# Changing a minibinder against an Aquimarina cupin domain-containing protein

The target is a cupin domain-containing protein from Aquimarina.

Target sequence: MKQQLFYNPINKESIRILKNAVEAGAERIVIEVKLGPNGGNPIHYHKKITEHFFPLEGTLGLHFNGKEVNLNPGEDLAVLPYDNHRFYNPSKAEFISFKVIITPPIESFEWFLKAQFGLVNDGRVFSALQLPKNPLHLLVLLKWGDTQTKSIFYSLAQPLLKLGYIIAKIFGVERKLKLRHC

Starting binder: DILDRFAEFLKKHGGNPSFEEKFKFAYELAKEMAESKDDDDDDDFSRSGMALYLFFLILVRADQLQQ

This is the structural model for those sequences.
Amino acid sequence: MKQQLFYNPINKESIRILKNAVEAGAERIVIEVKLGPNGGNPIHYHKKITEHFFPLEGTLGLHFNGKEVNLNPGEDLAVLPYDNHRFYNPSKAEFISFKVIITPPIESFEWFLKAQFGLVNDGRVFSALQLPKNPLHLLVLLKWGDTQTKSIFYSLAQPLLKLGYIIAKIFGVERKLKLRHC
Amino acid sequence: DILDRFAEFLKKHGGNPSFEEKFKFAYELAKEMAESKDDDDDDDFSRSGMALYLFFLILVRADQLQQ
Repeated sequence: MKQQLFYNPINKESIRILKNAVEAGAERIVIEVKLGPNGGNPIHYHKKITEHFFPLEGTLGLHFNGKEVNLNPGEDLAVLPYDNHRFYNPSKAEFISFKVIITPPIESFEWFLKAQFGLVNDGRVFSALQLPKNPLHLLVLLKWGDTQTKSIFYSLAQPLLKLGYIIAKIFGVERKLKLRHC
Repeated sequence: DILDRFAEFLKKHGGNPSFEEKFKFAYELAKEMAESKDDDDDDDFSRSGMALYLFFLILVRADQLQQ
């Protein structure tokens, strides 16, 4: 098998990285996602990347700037920087699949994708939240994934989050996550 | 089920809980999760620190789900 499959058993989500960020001349990251019934991620936005969604099998649900959108194969939607969004599988019974094209191809975003699955499979996340049990792991993932949240609690915490990321770097947490999962 | 707790909380408040309601919910749930010590979990710090971290995570998640 040419490309590694990353699997999360909690939400029955798998990804394959079809084009990565480190190839010479890389213009984009391309991933293929398979998502189980009721699967999805929390609402968020990115400051730097565009995610362009292309359903392959079944209907892809998207929350997009306050609207619920259903995309079927042949349709597509580009989520630009600062667009508040989440994806989900609206089916309670069927798997869906979709392609995501990510531009620009930021290497640390690829690290985020891999490490998120790595931490799940190491048993290092709270299953219901699917967030790391270790706060320093969380801070590294938020930085790598450019993951932002419209929440007053997140906004008020920003100075502490920045300090915590510096601490994570000094203690080698970022390096260890990269070596172990990326 | 933790996911059911979030859903029930949002439904109870018409999908629009106040700041104080989110605080109370997050405090109670964080305490329960921190006290639910399954020793197969690998904790890096005290139970009080874990509760505070969970409190923050739950507050942010409640804001996300409210959107």

All structures and binding outcomes here are computed predictions, not experimental measurements.

## Leucine 57 to arginine, arginine 61 to glutamate

In the starting binder, the first template, Leu57 touches target Phe126, Leu129 and Leu131, while binder Arg61 touches target Pro42 and Leu129, hydrogen-bonding to the latter's backbone. Do these changes raise binding?

They don't; predicted binding falls sharply, and no reliable complex emerges. Adding charge to a hydrophobic patch and removing a hydrogen-bond donor may both hurt.

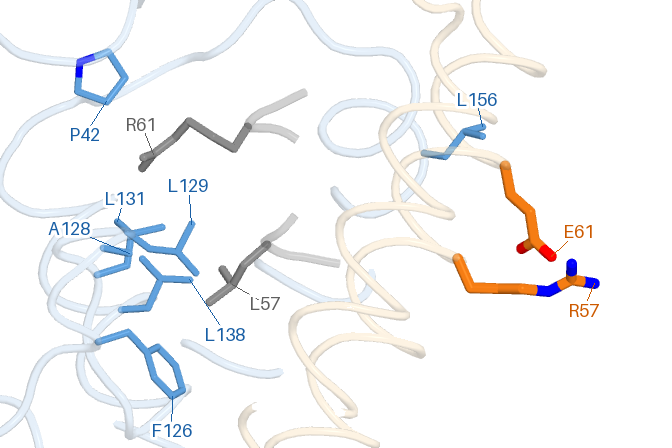
Leucine 57 to arginine and arginine 61 to glutamate on the template's pose, with old side chains gray, new ones orange and target residues, including Phe126 and Leu129, blue. Each close-up shows one of several predicted models, with close polar atoms joined by dashes; some don't hold up in repeat predictions, and the text doesn't count them.

## Aspartate 41 to threonine, phenylalanine 56 to leucine, arginine 61 to tryptophan

Binder Asp41 forms a salt bridge with target Lys133, Phe56 meets target Tyr154 and Ala157, and Arg61 bonds to target Leu129. How does this candidate rate?

Very harmful, most likely. Its placement is uncertain, but losing a charge pair, an aromatic ring or arginine's reach could each contribute.

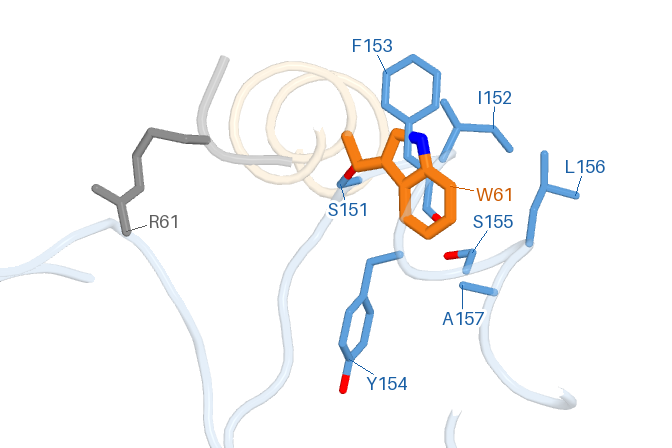
Arginine 61 to tryptophan on the template's pose, with target Ser151 through Ala157.

## Methionine 50 to phenylalanine, tyrosine 53 to phenylalanine, aspartate 63 to serine

Binder Met50 and Tyr53 touch target Phe126; Tyr53 also hydrogen-bonds to target Pro132's backbone, and Asp63 to target Ser151. Is there reason to worry about replacing them?

Yes, binding is predicted to worsen greatly, with no dependable pose. Losing tyrosine's hydroxyl is one possible cause.

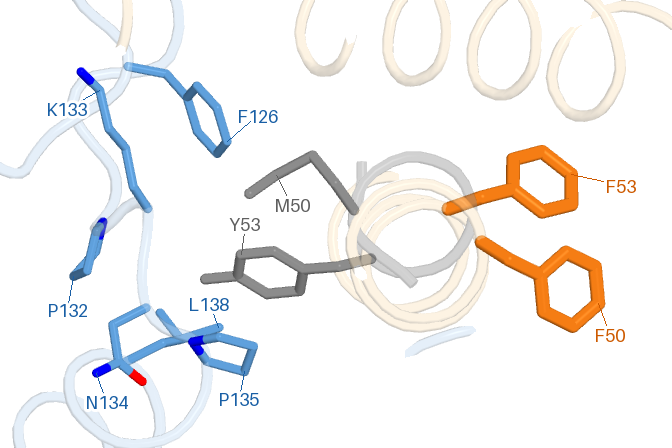
Methionine 50 and tyrosine 53 to phenylalanine on the template's pose, with target Phe126 and Pro132.

## Methionine 50 to phenylalanine, arginine 61 to leucine

Binder Met50 rests against target Phe126, and Arg61 against target Pro42 and Leu129. Is this candidate predicted to bind more strongly?

No, far more weakly, and its modelled position is uncertain. Leucine's side chain cannot supply arginine's hydrogen bond, though the rigid phenylalanine may also be responsible.

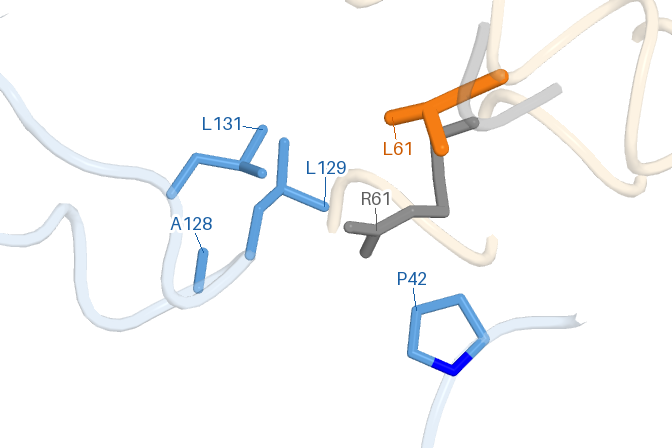
Arginine 61 to leucine, with target Pro42 and Leu129.

## Leucine 3 to methionine, phenylalanine 45 to methionine, leucine 54 to isoleucine

These binder residues touch target Ala128, Pro135 and Phe126, respectively. Is binding tighter, looser or the same?

About the same, by prediction, so the template stays. Met3 only grazes its partner, Met45 and Ile54 keep theirs, and binder Asp63 gains a hydrogen bond to target Ile152's backbone. These sites seem to accept other hydrophobic shapes.

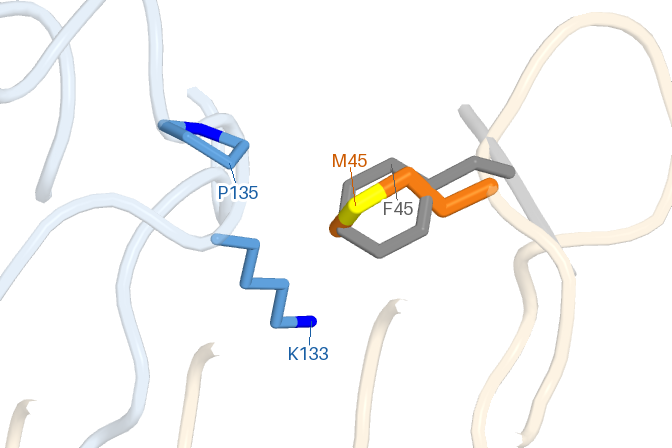
Phenylalanine 45 to methionine, with target Lys133 and Pro135.

## Phenylalanine 19 to lysine, valine 60 to methionine

Binder Phe19 contacts target Phe153, and Val60 sits against target Thr149 and Tyr154. What is the effect on binding?

Strongly unfavourable: predicted binding suffers, leaving no trustworthy pose. Lysine may suit the hydrophobic surroundings poorly, or methionine may overfill valine's space.

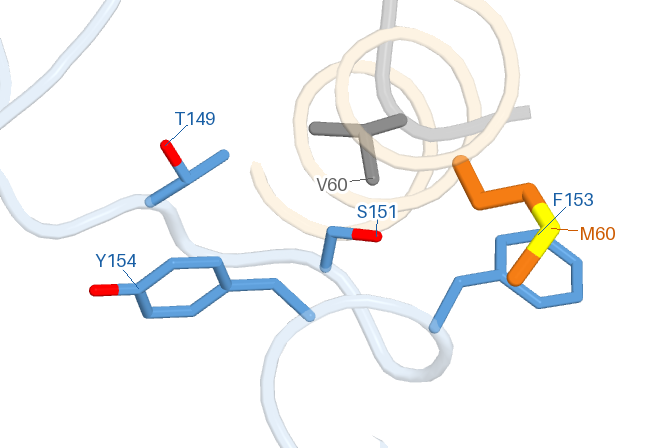
Valine 60 to methionine on the template's pose, with target Thr149 and Tyr154.

## Isoleucine 2 to alanine, phenylalanine 23 to isoleucine, aspartate 44 to glycine

Binder Ile2 touches target Ala128, Phe23 touches target Phe153, and loop residue Asp44 has no lasting partner. Do these changes raise binding?

They don't; predicted binding is flat, and none is kept. Ala2 scarcely reaches the target, but Ile23 maintains its contact, suggesting that a ring is unnecessary there.

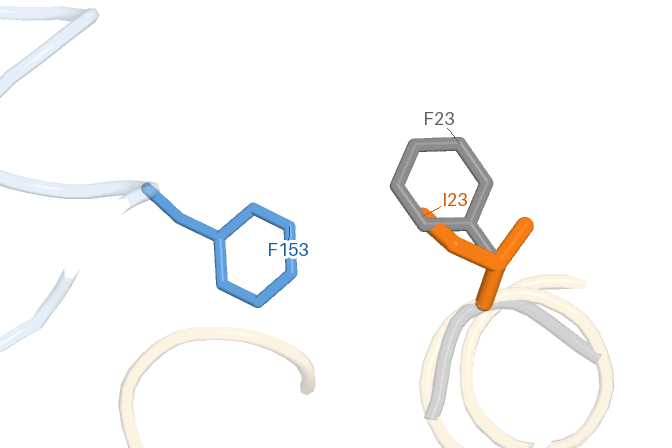
Phenylalanine 23 to isoleucine, with target Phe153.

## Leucine 3 to methionine, leucine 59 to alanine

Leu3, in the binder's first helix, meets target Ala128; Leu59, in its third, meets target Phe153. How does this pair rate?

Beneficial to predicted binding, and it becomes the template. Ala59 still touches target Phe153, now joined by binder Lys22 and Phe55, while Phe19 reaches target Ile152. Binder Arg61 loses its packing against target Leu129.

Alanine plausibly makes room for the target's ring to settle between helices. Met3 makes little contact and appeared in a neutral candidate, so Ala59 is the likelier cause, though it is not tested alone.

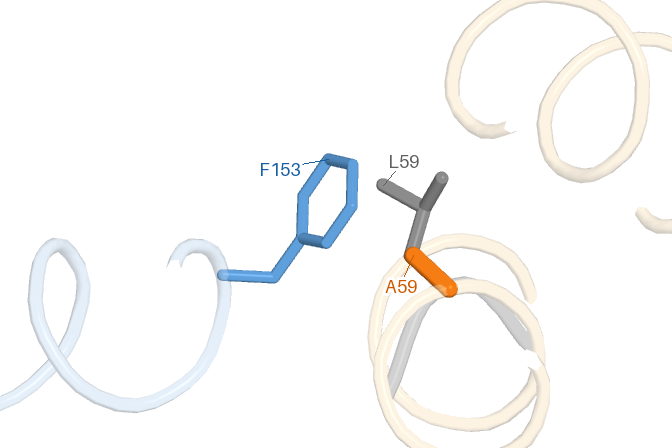
Leucine 59 to alanine, with target Phe153.

## Glutamate 28 to lysine, aspartate 42 to methionine, leucine 54 to isoleucine

Of these binder residues, only Leu54 consistently touches the target, at Phe126. Might the changes wreck binding?

No, they seem to leave predicted binding alone, and the template stands. Ile54 keeps its contact and the other two remain unengaged, which may explain the indifference.

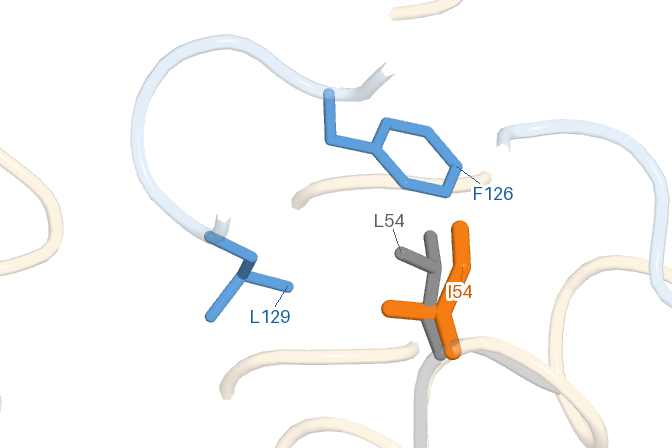
Leucine 54 to isoleucine, with target Phe126 and Leu129.

## Alanine 30 to glycine, glycine 49 to phenylalanine, leucine 54 to isoleucine

Binder Ala30 and Gly49 lack stable target partners, while Leu54 leans on target Phe126. Is stronger binding predicted?

No, it appears comparable, so the template holds. Phe49 reaches target Pro135 and binder Met33 meets target Phe126, but binder Met50 and Tyr53 lose that ring. Gains and losses may cancel.

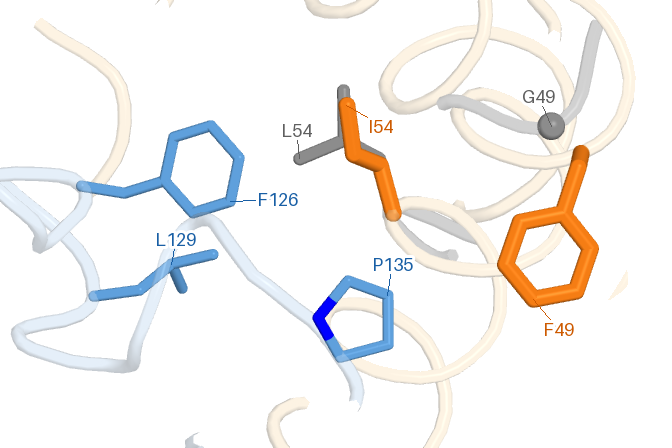
Glycine 49 to phenylalanine and leucine 54 to isoleucine, with target Phe126 and Pro135.

## Lysine 22 to tyrosine, alanine 59 to methionine

Both binder residues lie against target Phe153. Tighter, looser or the same?

Much looser, in the prediction. Met59 still touches the ring, but Tyr22 does not, and binder Phe19 loses target Ile152. Renewed bulk at position 59 may crowd the site, although tyrosine could share the blame.

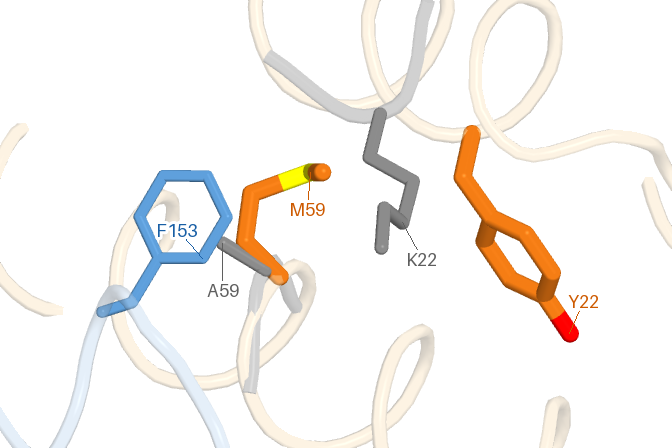
Lysine 22 to tyrosine and alanine 59 to methionine, with target Phe153.

## Glutamate 35 to alanine, lysine 37 to leucine, aspartate 42 to methionine

Binder loop residue Lys37 touches target Phe126; Glu35 and Asp42 have no regular target contact. How is binding affected?

Favourably: predicted binding improves, making this the template. The new side chains hardly touch the target, but binder Asp40 gains a salt bridge and a backbone hydrogen bond with target Arg124, and Asp41 adds packing against target Lys133. Together, the changes may reposition the acidic loop toward these positive charges.

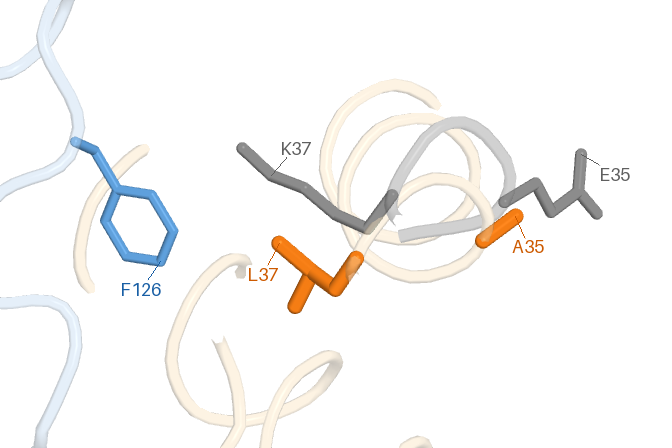
Glutamate 35 to alanine and lysine 37 to leucine, with target Phe126.

## Methionine 3 to alanine, aspartate 43 to serine

Binder Met3 brushes target Ala128, while Asp43 pairs with target Arg124 and hydrogen-bonds to target Asn134. Does this candidate raise binding?

It doesn't; computed binding is level, and the template remains. Ala3 loses contact, while Ser43 hydrogen-bonds to Arg124 and touches Asn134, perhaps compensating for the lost salt bridge.

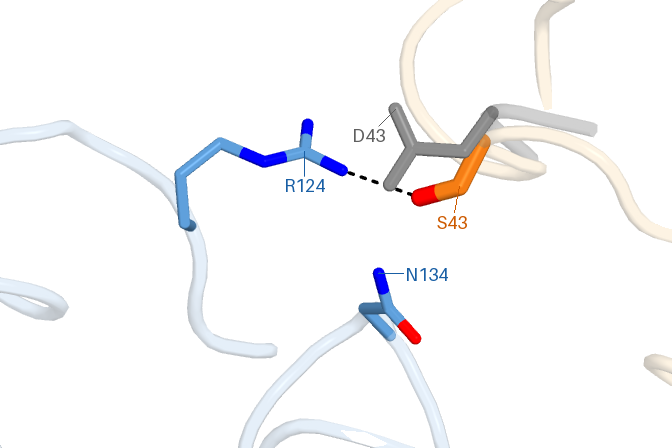
Aspartate 43 to serine, with target Arg124 and Asn134.

## Phenylalanine 6 to tyrosine, tyrosine 53 to histidine

Binder Phe6 touches target Leu129, and Tyr53 contacts target Phe126, Pro132 through Pro135, and Leu138. How do these changes rate?

Neutral, most likely, and neither is kept. Tyr6 makes only faint contact. His53 packs less widely but hydrogen-bonds to the backbone of target Pro132 and Lys133. Given the earlier phenylalanine candidate, a hydrogen-bonding ring may be what matters.

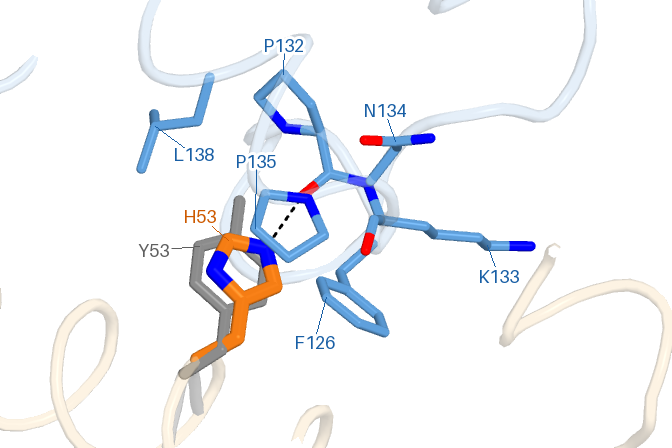
Tyrosine 53 to histidine, with target Pro132, Lys133 and Pro135.

## Phenylalanine 23 to serine, aspartate 41 to alanine, glutamine 67 to lysine

Binder Phe23 meets target Phe153, Asp41 pairs with target Lys133, and Gln67 hydrogen-bonds to target Asn84 and Lys150's backbone. Should these changes cause concern?

Yes, predicted binding is far worse. Ser23 only skims the ring, Ala41 and Lys67 disengage, and binder Asp40 loses target Arg124. Lost packing and lost polar bonds may both contribute.

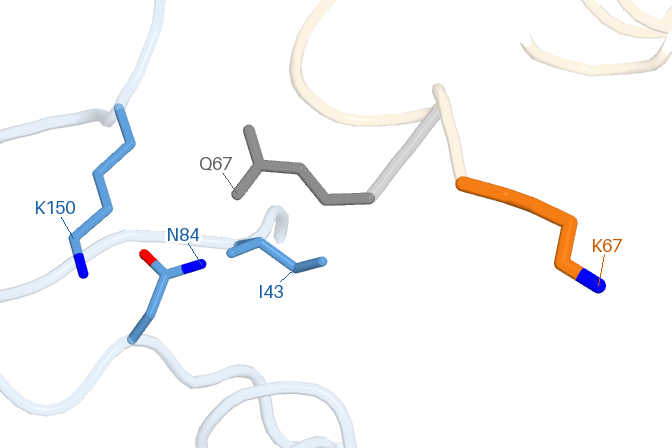
Glutamine 67 to lysine, with target Ile43, Asn84 and Lys150.

## What does this target want from a binder?

The best design carries leucine 3 to methionine, glutamate 35 to alanine, lysine 37 to leucine, aspartate 42 to methionine and leucine 59 to alanine. It is predicted to bind far better than the start, with a confidently modelled interface.

Final sequence: DIMDRFAEFLKKHGGNPSFEEKFKFAYELAKEMAASLDDDDMDDFSRSGMALYLFFLIAVRADQLQQ

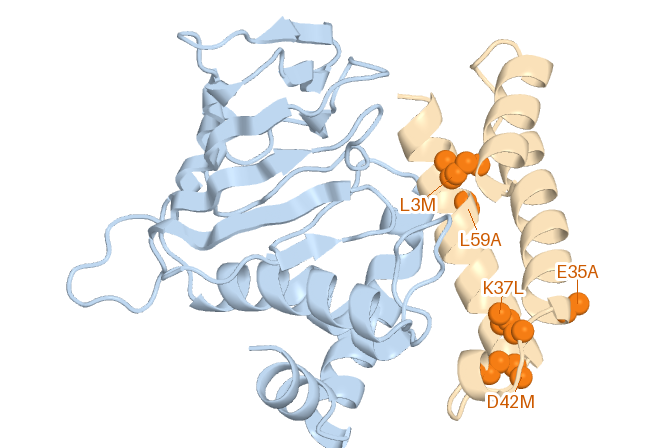
The final complex, with the target pale blue, the binder pale orange and changed side chains as orange spheres.

Because changes came in groups, individual preferences are inferences. The predictions favour surrounding target Phe153 with hydrophobic binder residues at 19, 23, 55 and 60, and a small one at 59. Along the binder's third helix, they favour keeping a hydrogen-bonding ring at 53, hydrophobic Phe56 and Leu57, and hydrogen-bonding Arg61 and Asp63, with Gln67 just beyond. They also favour acidic binder residues at 40 and 41, facing target Arg124 and Lys133.

Binder positions 2, 3, 45 and 54 appear more tolerant. The predictions argue against replacing Arg61, placing charge at 19 or 57, adding bulk at 50, 59 or 60, and removing the polar contacts at 41 and 67.